# A minibinder against a YkgJ family cysteine cluster protein

The binder covered an exposed β-strand edge, the hydrophobic face of the neighbouring helices and several nearby loops on its target, the YkgJ family cysteine cluster protein from a Thermoprotei archaeon. All structures and outcomes here were computed, not measured in the laboratory.

Target sequence: MTLTRRVWESCVLKYLKKDLFKDMFRCLKCAKCCYETEMILLKSDIARLKALGYDLNKVAIKVNNYYQLRNINGHCVFLDEKTKLCKIYEHRPLGCRLYPIVIDIEELKVTVDSECPAAYTVTVEDIIKNRDLILKVLNELREMNII

Starting binder: QPRRRAPFRPVDRSGLTRREEADGATFYYDDDGRYSYDFSLIDVLRRGADDDDDSEEVRRILALLRRRLAQ

Predicted complex (target, then binder):
Amino acid sequence: MTLTRRVWESCVLKYLKKDLFKDMFRCLKCAKCCYETEMILLKSDIARLKALGYDLNKVAIKVNNYYQLRNINGHCVFLDEKTKLCKIYEHRPLGCRLYPIVIDIEELKVTVDSECPAAYTVTVEDIIKNRDLILKVLNELREMNII
Amino acid sequence: QPRRRAPFRPVDRSGLTRREEADGATFYYDDDGRYSYDFSLIDVLRRGADDDDDSEEVRRILALLRRRLAQ
């Protein structure tokens, strides 16, 4: 009971205390999200990667009717393991930009991945601020016939 | 080892065995302070809609998602 209440208070307080984390999510750059990625590349992601000069066949794999980020030695091709940084951080696929916010299209939910050590910093306000990005992702998935 | 999060799929919450509800969200947590929560995708899309164009686009997406769930 006491431990459960402490955990509940910690989670709810961070969820409700928008003033404490006004700009909210703070990536700790731990790179955990970049190991064994299955990140789908949207059409806009593909266009952006090509504009940066990447060969899609070297940085992605084709799965049925869409592309996913390629893994090399168990991690995303863009992860620099020495620095724990994404080589294209400012140009990340949209799904990577949302992480640790995850869209669950099977249950119609927006959730937060507990594997991210900074997940506790994500608030409802962060999710609402990303509404337009979430909608853009859903529209691209529809255009790609994934949903 | 479990695979990392694939985008747009259910998040693995195995091990987060406690749950509570507050303010329209469902929290999943353990005794170590790890937690996850979910919020209705429908509510997120509707809550942010400010004008007619956004509402129409949201309506189309919601109709598609509801049809997918009926399968």
């Amino acid at each position: 009971m006491t431990l459960t209440r402490r955990v509940w208070e910690s989670c709810v307080l961070k969820y409700l205390k928008k003033d404490l984390f006004k700009d909210m999510f703070r990536c700790l750059k731990c790179a955990k999200c970049c190991y064994e990625t299955e990140m789908i590349l949207l059409k806009s992601d593909i266009a952006r990667l090509k504009a940066l000069g990447y060969d899609l066949n070297k940085v992605a794999i084709k799965v049925n009717n869409y592309y996913q980020l390629r893994n090399i030695n168990g991690h995303c091709v863009f992860l620099d393991e020495k620095t724990k940084l994404c080589k294209i951080y400012e140009h990340r696929p949209l799904g990577c930009r949302l992480y640790p916010i995850v869209i669950d299209i099977e249950e119609l939910k927006v959730t937060v991945d507990s594997e991210c050590p900074a997940a506790y910093t994500v608030t409802v306000e962060d999710i609402i601020k990303n509404r337009d990005l979430i909608l853009k992702v859903l529209n691209e998935l529809r255009e790609m016939n994934i949903i | 080892q479990p695979r990392r999060r694939a985008p747009f799929r259910p998040v693995d919450r195995s091990g987060l065995t406690r749950r509570e509800e507050a303010d329209g969200a469902t929290f999943y947590y353990d005794d170590d302070g790890r937690y996850s929560y979910d919020f209705s995708l429908i509510d997120v899309l509707r809550r942010g809609a400010d004008d007619d164009d956004d509402s129409e686009e949201v309506r189309r997406i919601l109709a598609l998602l509801r049809r997918r769930l009926a399968q």

The binder's third strand paired with target V110 and V112, its two helices lay against the surface around target L135 and L138, and its N-terminal loop reached toward target I40. Each variant was built on and compared with the current lead, initially this starting design.

## 1. E20L and L69F

Together, E20L and L69F were predicted to be tolerated. Binder L20 gained a contact with target W8, while F69 traded target L108 for I105, E106 and I147. The new packing brought no net gain.

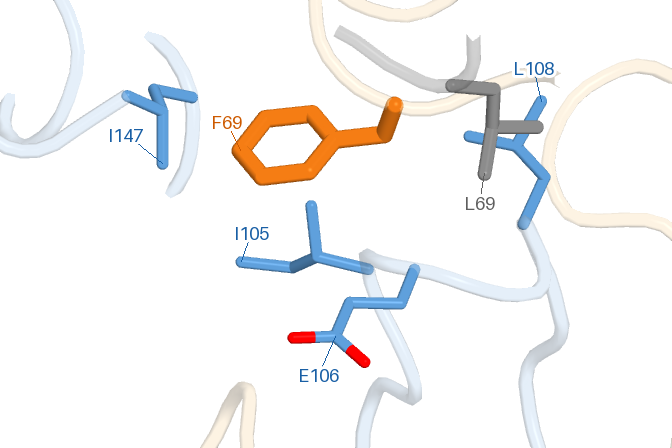
L69F is shown with target I105, E106, L108 and I147, with the old side chain gray, the new one orange and target residues blue. Throughout, dashed lines are the polar contacts of just the one model drawn; the text goes by what most predictions agree on, which may be fewer bonds.

## 2. D23V and D38L

The variant carrying D23V and D38L underperformed in silico. Binder position 23 stayed off the interface. L38 lay against target K109 and T111 but lacked aspartate's salt bridge to K109, and the binder's N-terminal contacts rearranged. Neither substitution could be singled out as the cause.

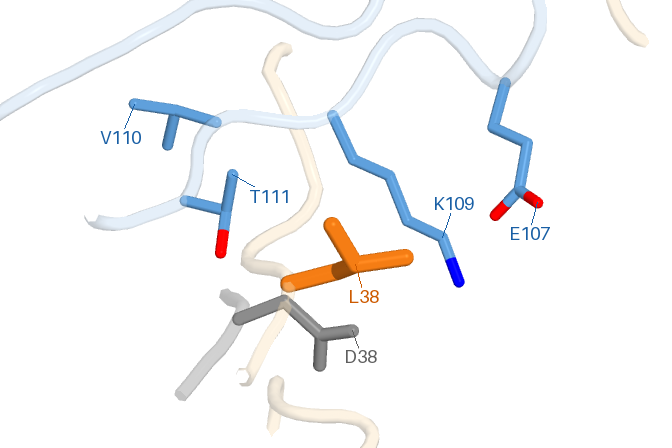
D38L is shown with target K109, V110 and T111.

## 3. R47K

R47K left predicted affinity about the same. The arginine had rested on target I128, whereas the shorter lysine only grazed target R131, suggesting that the original contact was dispensable.

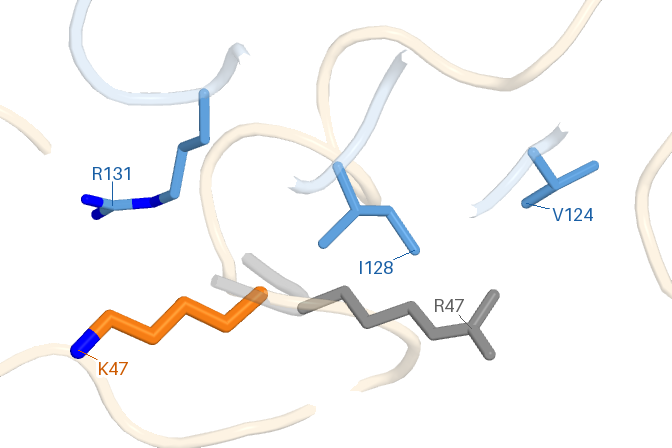
R47K appears beside target V124, I128 and R131.

## 4. R5I, P10R and E20Y

Combining R5I, P10R and E20Y was neutral in silico. In a shifted pose, binder I5 exchanged target Y99 for I40 and Y66, and binder Y20 reached target W8 and V12. R10 loosened from target D104 and E106, so gains and losses may have cancelled.

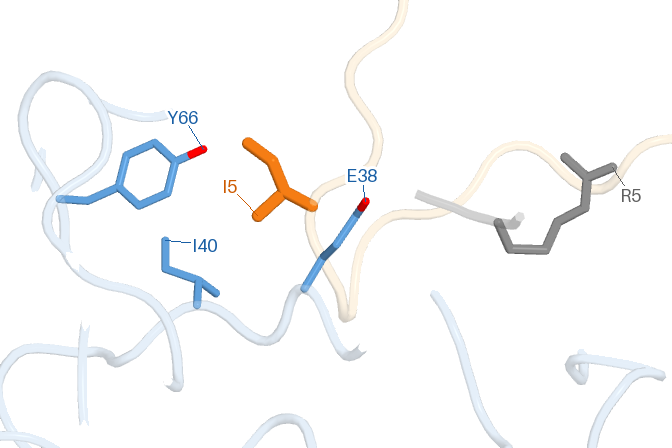
R5I is shown near target E38, I40 and Y66, with the old binder superimposed on the new pose.

## 5. L64V

L64V was predicted to be tolerated. In the binder's second helix, valine retained leucine's contacts with target R142 and I147, so a smaller hydrophobic side chain apparently sufficed.

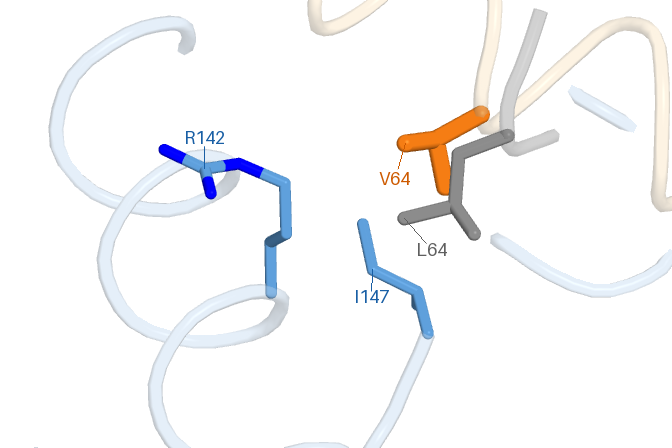
L64V is drawn with target R142 and I147.

## 6. E21K

No appreciable change in affinity was expected from E21K. This first-strand position had lacked a stable partner, and the lysine's new contact with target L16 seemed to add little.

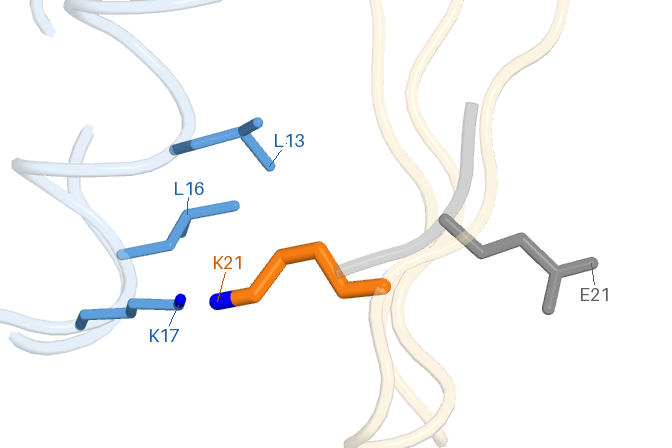
E21K appears with target L13, L16 and K17.

## 7. E57S and L65I

With E57S and L65I, the variant matched the current lead in silico. In the second helix, the short serine lost glutamate's hydrogen bond to target N139, while isoleucine preserved the contact with target L108.

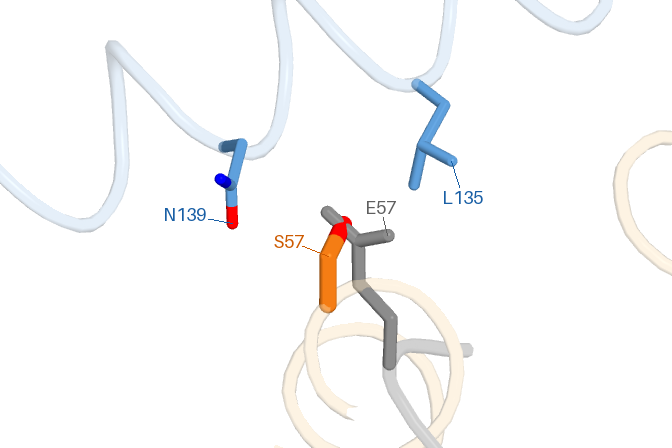
E57S is shown beside target L135 and N139.

## 8. L41H and L45A

L41H and L45A were predicted to be severely damaging as a pair. In the first helix, L41 had nestled among target I103, L108, V110 and L138, and L45 had covered target L135 and L138. The variant could not be placed reliably. A polar ring and a much smaller side chain probably suited this hydrophobic patch poorly, though their effects were not separated.

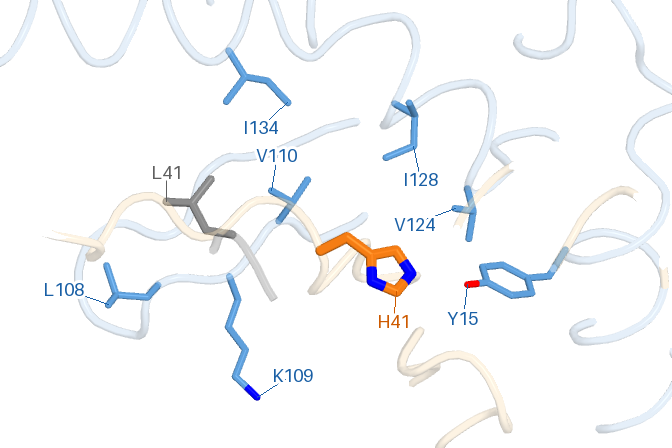
L41H is shown near target L108, K109 and V110, with the variant superimposed on the earlier pose.

## 9. Q1M and D38P

Q1M with D38P was expected to reduce affinity. Binder M1 only brushed the target, and P38 touched target K109 without the salt bridge. The pose shifted, and binder F8 lost target I40 and I103. Proline may have distorted the pairing strand, although it was not tested alone.

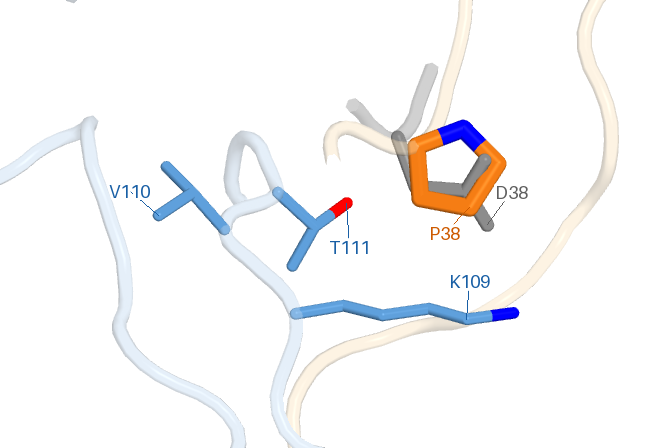
D38P is drawn with target K109, V110 and T111.

## 10. R3P, E20D and Y35S

The combination of R3P, E20D and Y35S was predicted to be tolerated. Binder P3 met target E115, and D20 remained unengaged. S35 gave up the tyrosine's packing and hydrogen bonds with target A119 and Y120, which appeared nonessential in this context.

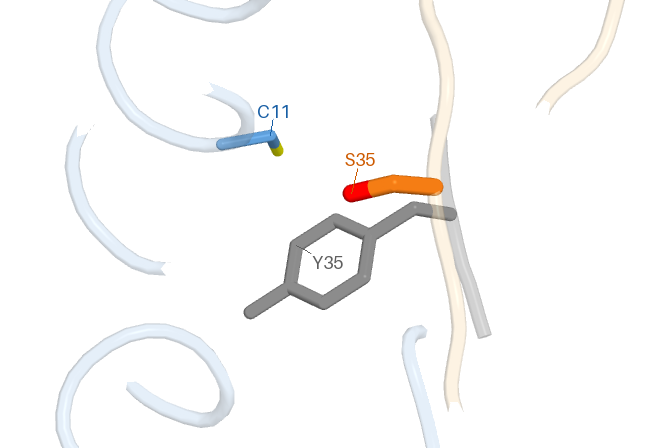
Y35S is shown with target C11, with the old binder superimposed on the new pose.

## 11. P2N

P2N made no real difference in silico. Neither proline nor asparagine held a lasting target contact from this spot near the binder's N terminus.

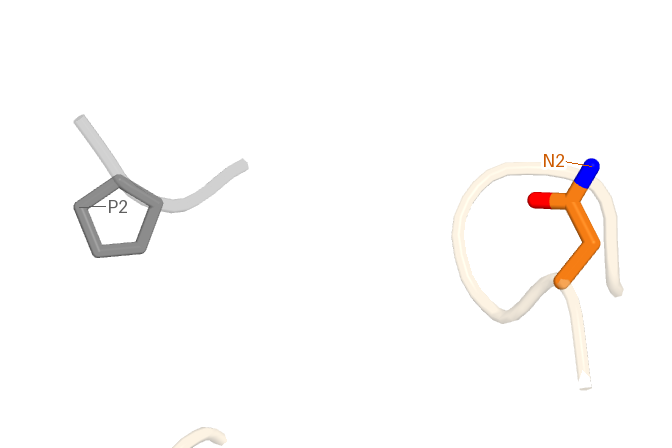
P2N is shown with the old binder superimposed on the new pose and no target residue close enough to draw.

## 12. R5H

The R5H variant outperformed the starting design in silico and became the current lead. Arginine had leaned on target Y99. Histidine instead lay against target C33 and hydrogen-bonded to the backbone of target K32 and Y35, while its own backbone paired with target E36 and E38. The compact polar ring probably seated the binder's loop more closely.

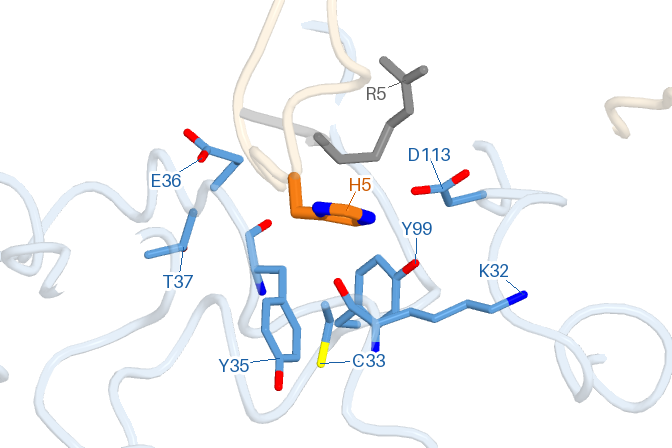
R5H appears with target K32, C33, Y35, E36 and Y99.

## 13. F8Y and Y37L

Adding F8Y and Y37L was expected to enhance affinity, and both were carried forward. Binder Y8 kept the aromatic contacts with target I40, V137 and L141, and exchanged target I103 for packing and a backbone hydrogen bond with I105. Binder Y37 had only skimmed the target strand in the current lead, whereas L37 settled against target V112 and I127. Either improved fit could explain the gain.

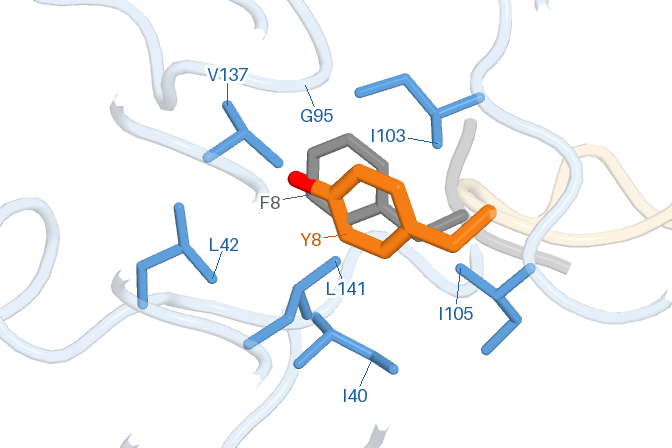
F8Y is shown among target I40, G95, I103, I105, V137 and L141.

## 14. R9S, F39M and D52A

R9S, F39M and D52A were jointly predicted to be advantageous and entered the current lead. Binder S9 formed a backbone hydrogen bond with target I103, which arginine had hardly touched. Binder M39 kept the strand pairing with target V110 and the contact with V124, but reached I127 instead of I128. Position 52 remained unengaged. A smaller loop residue and a more flexible strand side chain may have eased the fit.

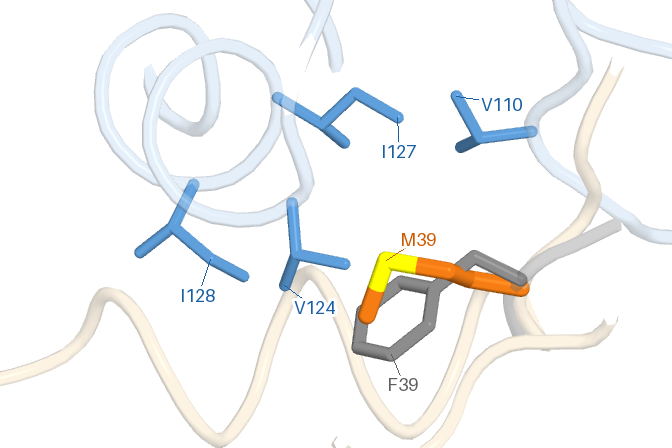
F39M is drawn with target V110, V124, I127 and I128.

## 15. D51L and I61M

Predicted affinity held steady with D51L and I61M. Binder loop position 51 had no stable contact before or after. In the second helix, M61 lost target R142 but kept L135, L138 and N139, apparently filling much the same role as isoleucine.

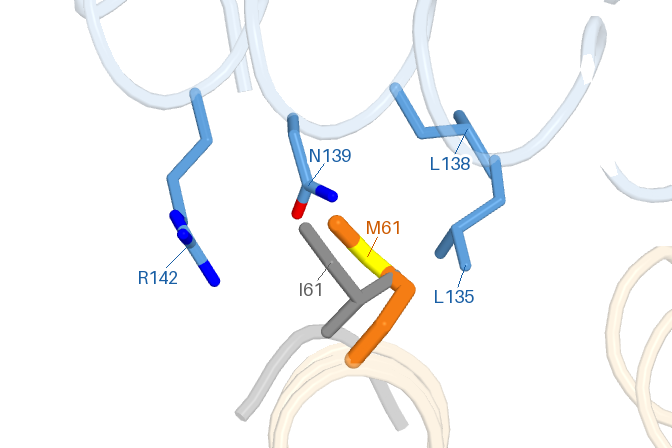
I61M appears with target L135, L138, N139 and R142.

## 16. P7S, R34A and L37E

The P7S, R34A and L37E variant underperformed by a wide margin in silico. Binder S7 gained hydrogen bonds to target E38 and I40, while A34 lost the one to target S114. E37 lost both the backbone pairing with target V112 and the packing against V112 and I127. A charge facing this hydrophobic surface was a plausible cause, though not isolated.

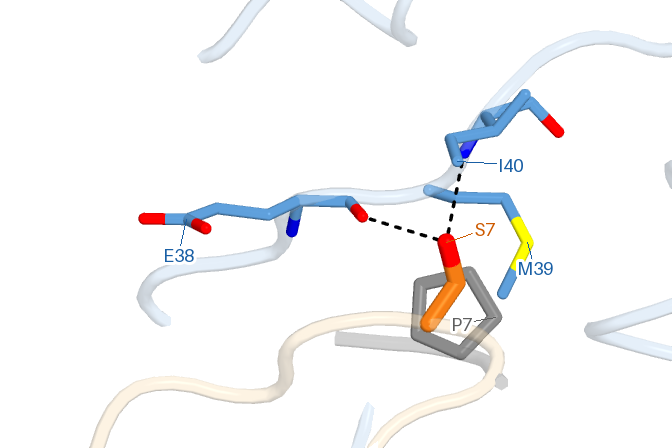
P7S is shown beside target E38, M39 and I40.

## 17. D53E and I61M

D53E with I61M was predicted to be tolerated. Binder E53 no longer sat near the like-charged target D132, and M61 again lost target R142. Removing the possible repulsion yielded no net benefit in this pairing.

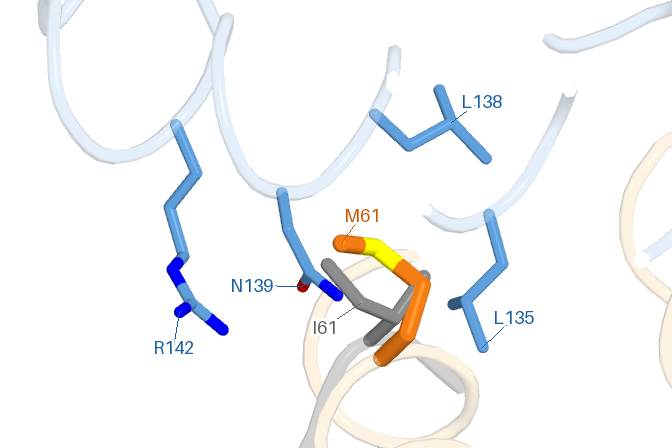
I61M is drawn beside target L135, L138, N139 and R142.

## 18. D32Q, D38T and D51L

D32Q, D38T and D51L left the variant level with the current lead in silico. Binder positions 32 and 51 stayed off the interface. T38 kept target T111 but lost K109, suggesting that the salt bridge was not required here, perhaps because threonine suits a β-strand.

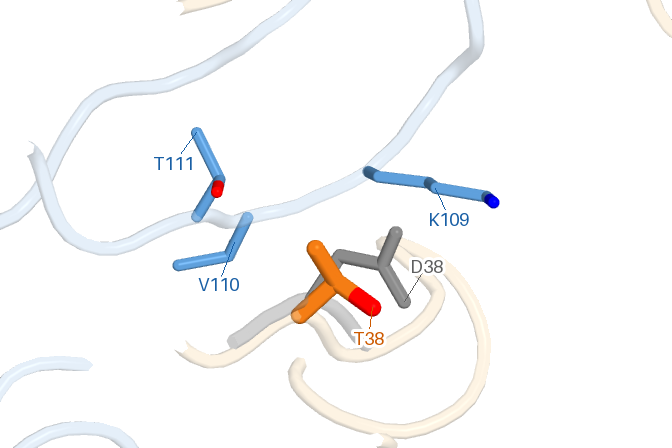
D38T appears with target K109, V110 and T111.

## The final design

The best design carried R5H, F8Y, R9S, Y37L, F39M and D52A. It far outperformed the starting binder in silico, and its interface was predicted with confidence.

Final sequence: QPRRHAPYSPVDRSGLTRREEADGATFYYDDDGRYSLDMSLIDVLRRGADDADDSEEVRRILALLRRRLAQ

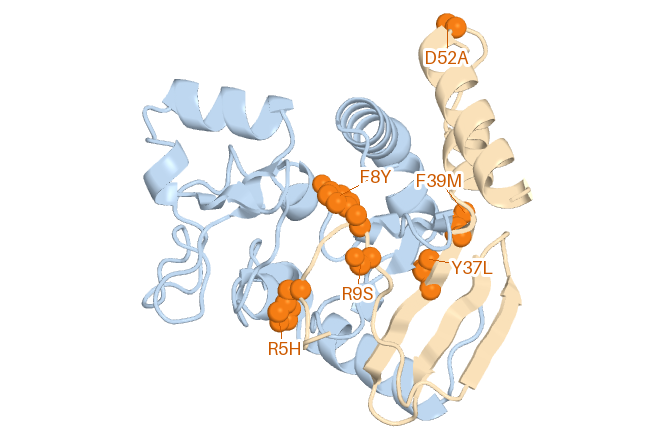
The final complex is shown with the target pale blue, the binder pale orange and the substituted side chains as orange spheres.

## What this target wants from a binder

The predictions favored a binder strand paired with target V110 and V112, with hydrophobic side chains at binder positions 37 and 39 facing target V112, V124 and I127. They also favored keeping leucines at binder positions 41 and 45 over the patch around target L138. In the binder's N-terminal loop, histidine at 5 was the only substitution predicted to help when made alone. An aromatic residue at 8 and serine at 9 belonged to favorable combinations.

Binder positions 61, 64, 65 and 69 accepted other hydrophobic residues, and extra peripheral contacts offered little. The largest predicted losses came from combinations that put a charge at binder position 37, or polarity at 41 with reduced bulk at 45, making these the main changes to avoid. At binder position 38, the predictions supported aspartate or threonine, while variants containing leucine or proline fared worse.